# Shaping a Minibinder for a Sulfolobaceae HEPN Domain Protein

A tyrosine stands out from a helix of our target, a HEPN domain-containing protein from Sulfolobaceae, offering an aromatic ring to lean on and a hydroxyl for hydrogen bonds. Facing it is an 85-residue minibinder. Every structure and binding outcome here is predicted by computer rather than measured.

Target sequence: MRKFEVLLKEANDDLERGNLNKAVSALYFAVRKRLECILLILRYEVPRRDDKLANVLKYLGYSEESKIFIELYELRKKADYSEELISKEEAKKALEYATRILKILEKLEERVK

Starting binder: MRFSVEAEREPDGNHWDARVRQDDIEPGESFRVRIDALDPEAVRNDVLAFIRTVILNDPDAEAEILSSEVSADGRSMTLRLRIEQ

Predicted starting complex, target first:
Amino acid sequence: MRKFEVLLKEANDDLERGNLNKAVSALYFAVRKRLECILLILRYEVPRRDDKLANVLKYLGYSEESKIFIELYELRKKADYSEELISKEEAKKALEYATRILKILEKLEERVK
Amino acid sequence: MRFSVEAEREPDGNHWDARVRQDDIEPGESFRVRIDALDPEAVRNDVLAFIRTVILNDPDAEAEILSSEVSADGRSMTLRLRIEQ
Repeated sequence: MRKFEVLLKEANDDLERGNLNKAVSALYFAVRKRLECILLILRYEVPRRDDKLANVLKYLGYSEESKIFIELYELRKKADYSEELISKEEAKKALEYATRILKILEKLEERVK
Repeated sequence: MRFSVEAEREPDGNHWDARVRQDDIEPGESFRVRIDALDPEAVRNDVLAFIRTVILNDPDAEAEILSSEVSADGRSMTLRLRIEQ
């Protein structure tokens, strides 16, 4: 099982258990890990900064998903570092964002293999 | 801002391995990108798009090519660029 698949499974388990902060963090890192794998296949140097990673998505033709990645990153920062808790609505949004990005990353990976 | 680009055509086809470095910072920040292109002009255009989009997040950044050299065998190239935001 690939690392991003493990993280996605953990995120879904955390959602089912109501562990919303953990779920959002795992969703973000599942997306990030899959993107990193695709960049390695493409022989790109993986940018350390999340804004640069989002910009790579835009460069590859996925401008809307680039914006969504930034929003998911902001939700992850809230989940990990803020005193505020992730709400059910925010966790649902994070799941929608991660699902949409992972869908285009699956297609992208099929094209570049 | 100043950038240096070194690109080499891969042995098997239509791809170029490009390294993009920003020269006016220390330590210099670099990026590696694989470009799907048949000729050096297409490589040049794609590298500019990469710098504008990925590095600068500014699709309208003004670019000046300071130098552009293609090897005699057409399999490698170098660029020196100045770009303003």

That tyrosine is target Y59, and F50, T53 and V54 of the binder's first helix gather around it. The binder's third strand runs beside a target loop, with binder R32 pairing backbone to backbone with target E45. Each design is compared with its parent, the best design so far.

## A49D

Q: Would A49D be worth keeping?

A: Not especially; predicted binding barely changes. Alanine on the binder helix only grazes target Y59, and aspartate does no more. The parent stays.

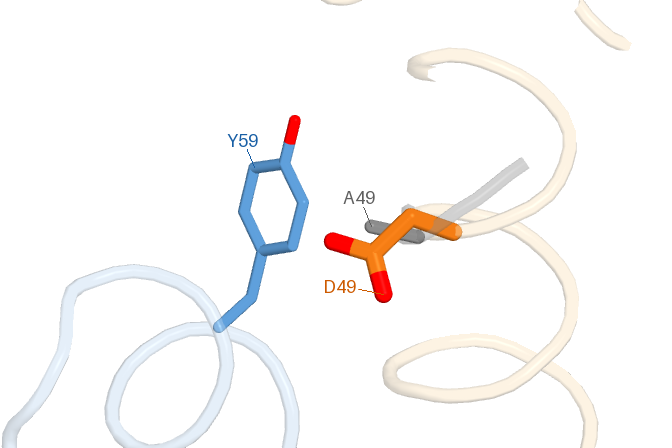
A49D beside target Y59, with the old side chain gray, the new one orange and the target blue. Each close-up shows one of several predicted models, with close polar atoms joined by dashes; only those that persist from model to model count as bonds in the text.

## V33N

Q: If V33N were the only difference from the parent, would binding remain the same?

A: Yes, it is predicted to stay about level. Asparagine on the third strand keeps valine's contact with target Y44 and hydrogen-bonds to target Y59, as binder D46 now does too. The cost of pulling polar groups from water may offset those bonds. The change is set aside.

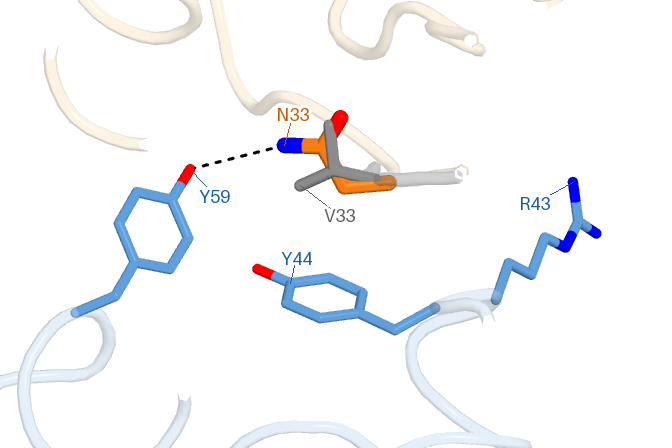
V33N with target R43, Y44 and Y59.

## V33I and A49R

Q: How do V33I and A49R together change binding?

A: They greatly boost predicted binding, and both carry forward. Binder I33 still rests on target Y44. Binder R49, far longer than alanine, lies against target Y59 and hydrogen-bonds to its backbone, while binder D46 also bonds to that tyrosine. The added reach plausibly helps, but this design cannot separate the two changes.

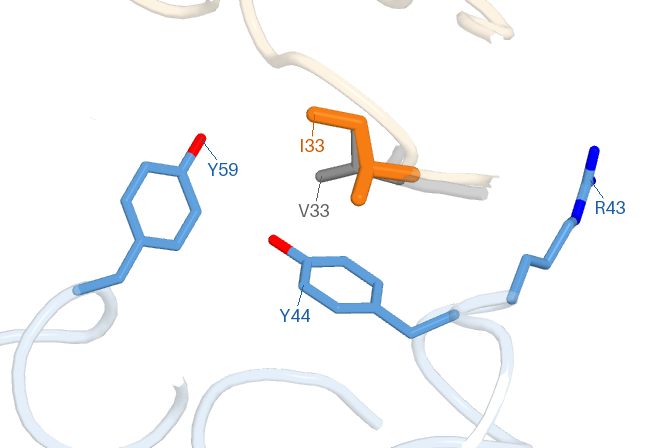
V33I with target R43, Y44 and Y59.

## R49I

Q: If the binder adopted R49I, would it be worth keeping?

A: No, predicted binding declines. Isoleucine still touches target Y59, but its side chain cannot donate a hydrogen bond to the backbone there. That bond probably contributes, and arginine stays.

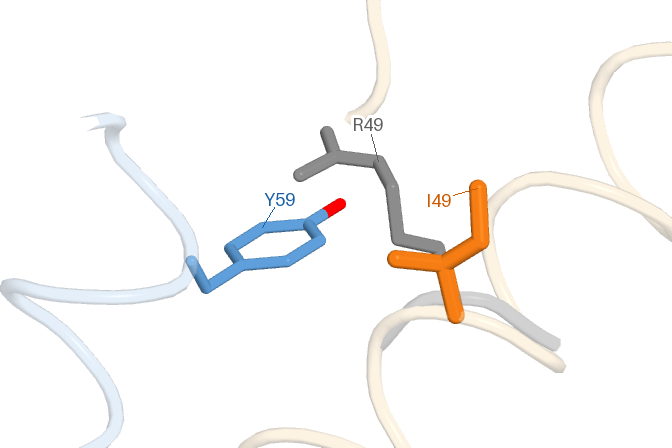
Binder R49I beside target Y59.

## E29R

Q: With E29R as the only difference, would binding remain the same?

A: No, it is predicted to fall sharply. Binder E29, on the third strand, only brushes target K52; with arginine, the binder has no reliable placement. Repulsion from target R49 and K52 is a likely cause. Glutamate stays.

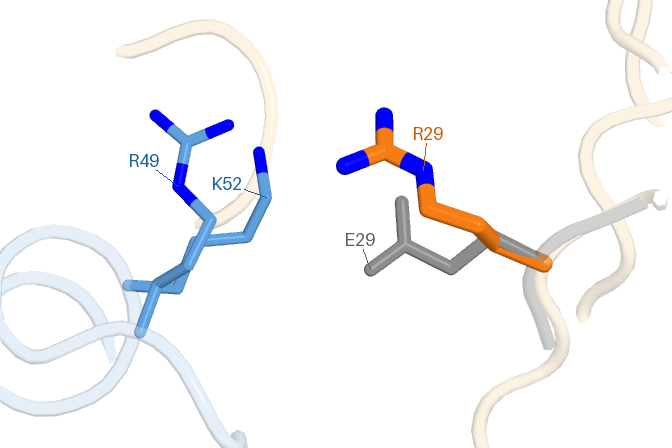
E29R laid onto the parent's pose, near target R49 and K52.

## D17S

Q: Briefly, what does D17S do to binding?

A: It strongly boosts predicted binding and joins the parent. Neither residue at this second-strand position makes lasting contact with the target. Elsewhere, binder E29 gains a salt bridge to target R49, and binder R32 loses a hydrogen bond to target E45. The effect appears indirect, and the contacts do not explain its size.

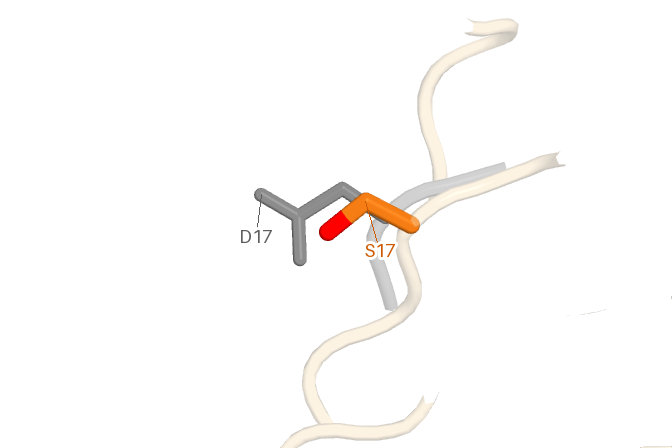
D17S, with no target residue close enough to draw.

## F50Y

Q: Would F50Y be worth adopting?

A: No, modelled binding declines, so phenylalanine stays. Either ring on the binder helix meets target Y59. With the added hydroxyl, however, binder E29 switches from target R49 to K52, and binder I55 loses its backbone hydrogen bond to K52. The interface may be shifting to make room.

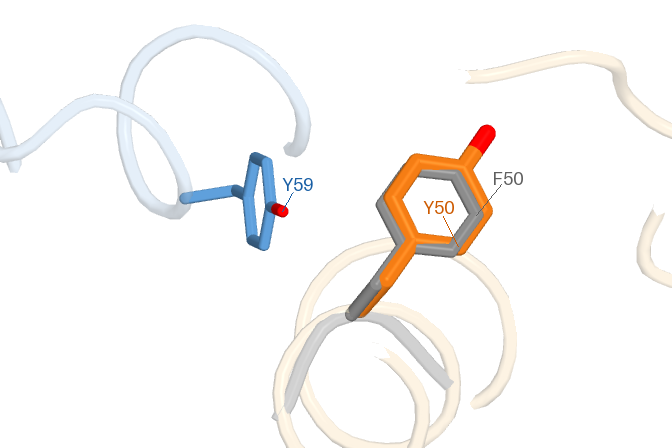
F50Y against target Y59.

## R19E and F50L

Q: If R19E and F50L were the only differences, would binding hold steady?

A: No, it is predicted to drop steeply, and neither is kept. In the parent, R19 on the second strand forms a salt bridge with target E45, and F50 leans on target Y59. The new design finds no convincing bound arrangement. Charge reversal, loss of the ring or both could be responsible.

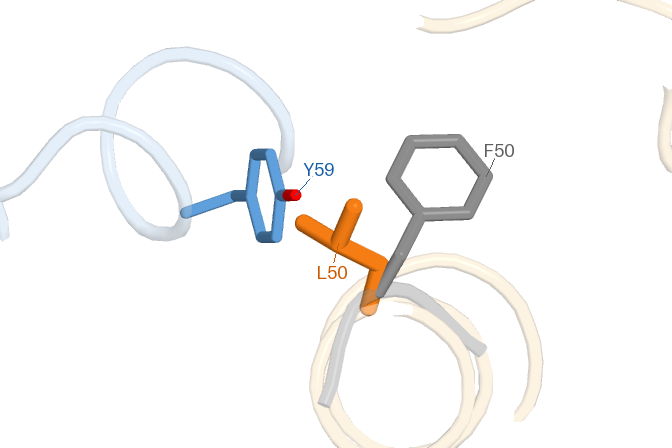
F50L laid onto the parent's pose, beside target Y59.

## S30R and I33E

Q: How, in short, do S30R and I33E change binding?

A: They severely erode predicted binding, and both are dropped. On the parent's third strand, S30 skims target E45 and P47 while I33 sits against target Y44. After the changes, the binder's position is uncertain. A charge may suit that aromatic neighbor poorly, though the bulky arginine could also be at fault.

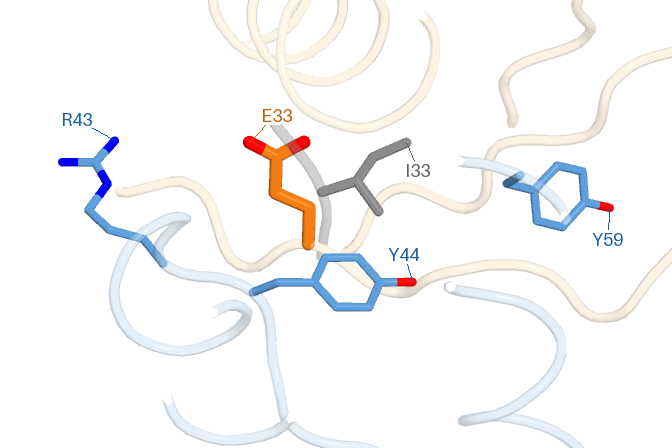
I33E with target R43, Y44 and Y59.

## I33P

Q: Is I33P a change worth keeping?

A: No, predicted binding declines greatly. Proline still contacts target Y44, but binder R19 loses its salt bridge to target E45, and binder R34 no longer rests on target R43. Proline restricts the backbone and lacks an amide hydrogen, so it probably distorts the strand.

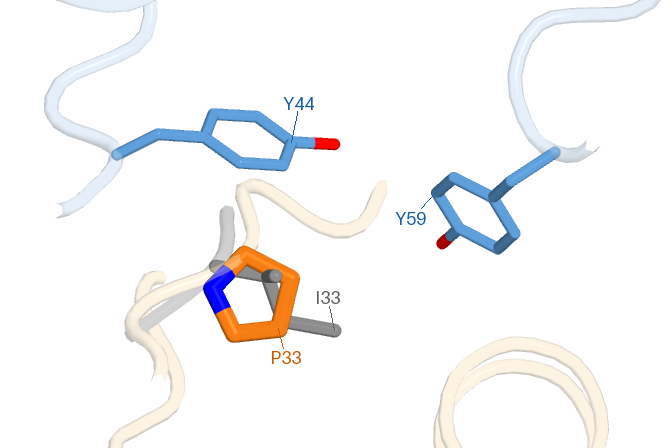
I33P with target Y44 and Y59.

## R34E and F50M

Q: Would binding remain the same with R34E and F50M?

A: No, it is expected to decrease sharply, so the parent stands. Binder R34 lies against target R43 despite their like charges, which makes glutamate look attractive. Yet when flexible methionine also replaces the ring beside target Y59, no dependable complex emerges. We cannot blame either change alone.

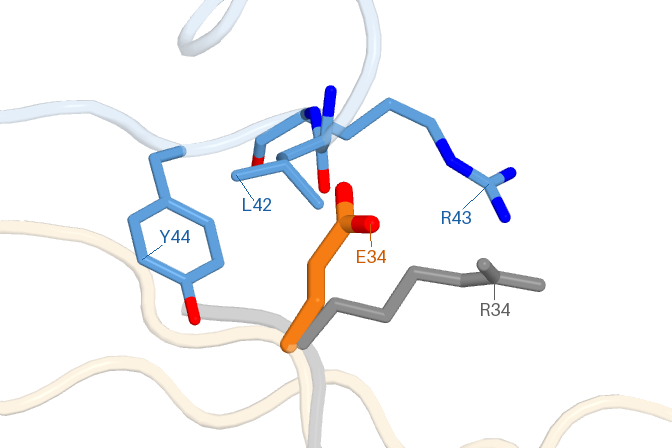
R34E laid onto the parent's pose, near target L42, R43 and Y44.

## F31Y

Q: How does F31Y change binding?

A: It boosts predicted binding and carries forward. Phenylalanine on the third strand touches target V46, P47 and K52; tyrosine keeps V46 and P47 but leaves K52. A polar tip may suit this spot near charged residues, though no new hydrogen bond explains the gain.

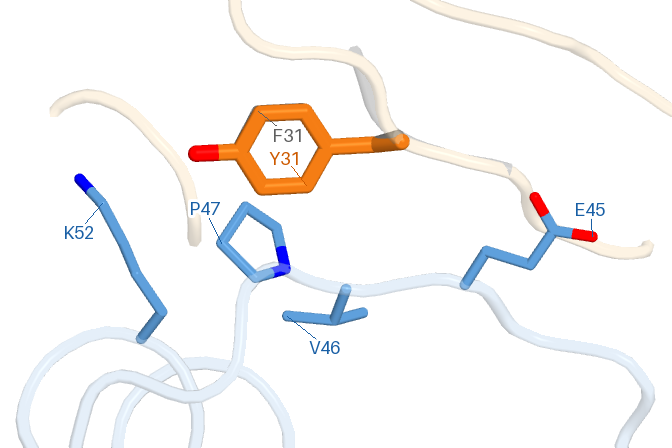
F31Y with target E45, V46, P47 and K52.

## T53L

Q: If T53L were adopted, would it be worth keeping?

A: Not especially; computed binding hardly moves. Threonine on the binder helix touches target K58 and Y59, while leucine retains only K58. This particular contact with Y59 therefore seems dispensable. The parent keeps threonine.

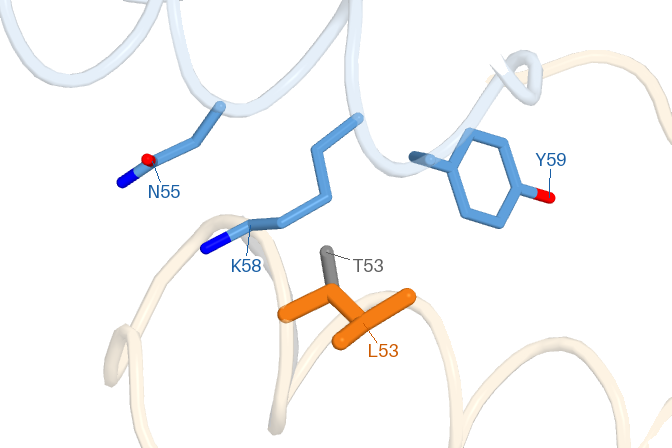
T53L with target N55, K58 and Y59.

## F50Y alongside Y31

Q: Now that the parent carries Y31, would binding remain the same with F50Y?

A: No, it is predicted to fall steeply. Binder Y50 reaches target Y44 as well as Y59, but binder E29 again trades target R49 for K52. Binder Y31 also loses target V46 and hydrogen-bonds to K52. The hydroxyl seems to unsettle the neighboring strand, and F50 stays.

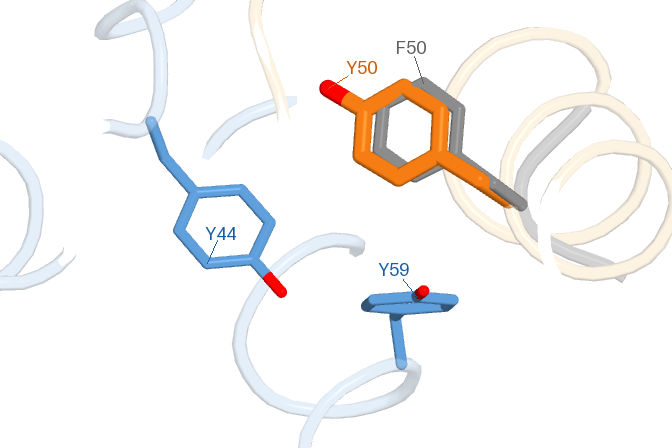
F50Y with target Y44 and Y59.

## S30T and I33V

Q: Put briefly, what do S30T and I33V do to binding?

A: They leave predicted binding about as is, and neither is adopted. Binder T30, like serine, skims target E45 and P47, while V33 keeps target Y44 and adds Y59. Valine seems adequate, hinting that A49R drives the earlier paired gain, although S30T clouds the comparison.

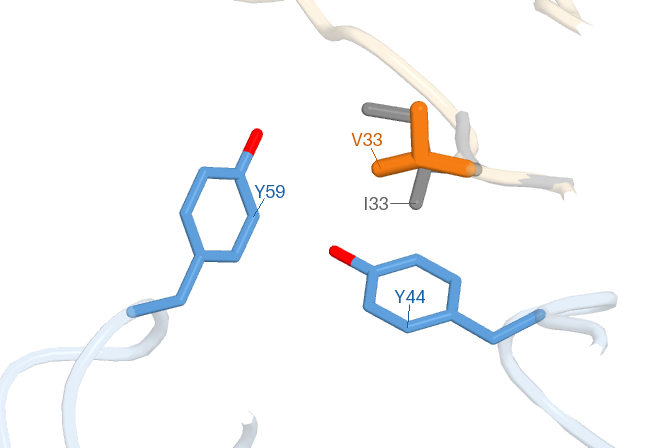
I33V with target Y44 and Y59.

## Y31D and R32L

Q: Would Y31D and R32L be worth keeping together?

A: No, predicted binding declines. Binder D31 gains a salt bridge to target K52 but gives up the ring's contacts with V46 and P47. Binder L32 preserves the backbone pairing with target E45 but loses arginine's salt bridge to it. Either loss could outweigh the gain.

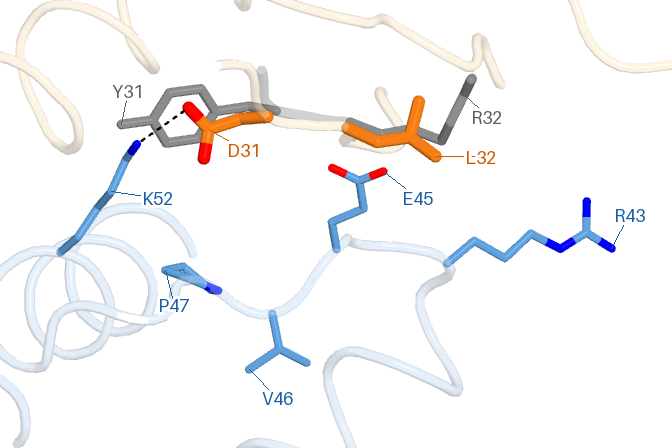
Y31D and R32L with target R43, E45, V46, P47 and K52.

## What this target wants

The best design overall is the one produced by F31Y, carrying D17S, F31Y, V33I and A49R. It is predicted to bind far better than the start, with a confidently modelled interface.

Final binder: MRFSVEAEREPDGNHWSARVRQDDIEPGESYRIRIDALDPEAVRNDVLRFIRTVILNDPDAEAEILSSEVSADGRSMTLRLRIEQ

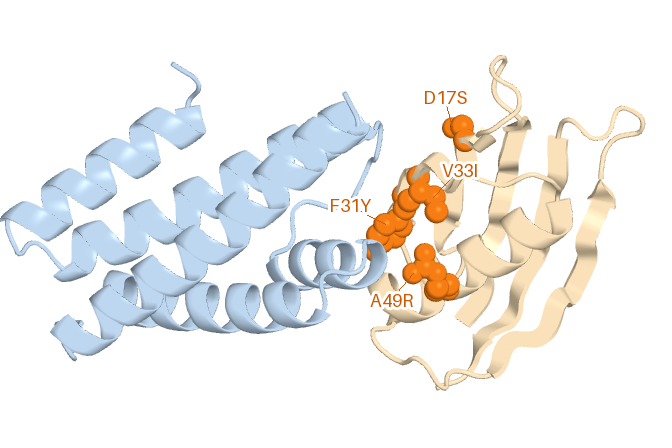
The final complex, with the target pale blue, the binder pale orange and side chains that differ from the start as orange spheres.

Around target Y59, the predictions favor a binder helix with phenylalanine at 50 and arginine at 49, whose long side chain reaches the target backbone. Binder D46, T53 and V54 complete that cluster, while V54, I55 and N57 hydrogen-bond to target N55, K52 and K58, respectively.

Along the target loop, they favor a regular strand, with tyrosine at binder 31 over target V46 and P47, and isoleucine or valine at 33 against target Y44. The favored design also matches charges, pairing binder E10 and E29 with target R43 and R49, and binder R19 and R32 with target E45. Away from the interface, serine is preferred to aspartate at binder 17.

The predictions disfavor arginine at binder 29, proline at 33, isoleucine at 49 and tyrosine at 50. Non-aromatic residues at 50, glutamate at 19, 33 or 34, arginine at 30, aspartate at 31 and leucine at 32 also deserve caution, though each appears only alongside another change.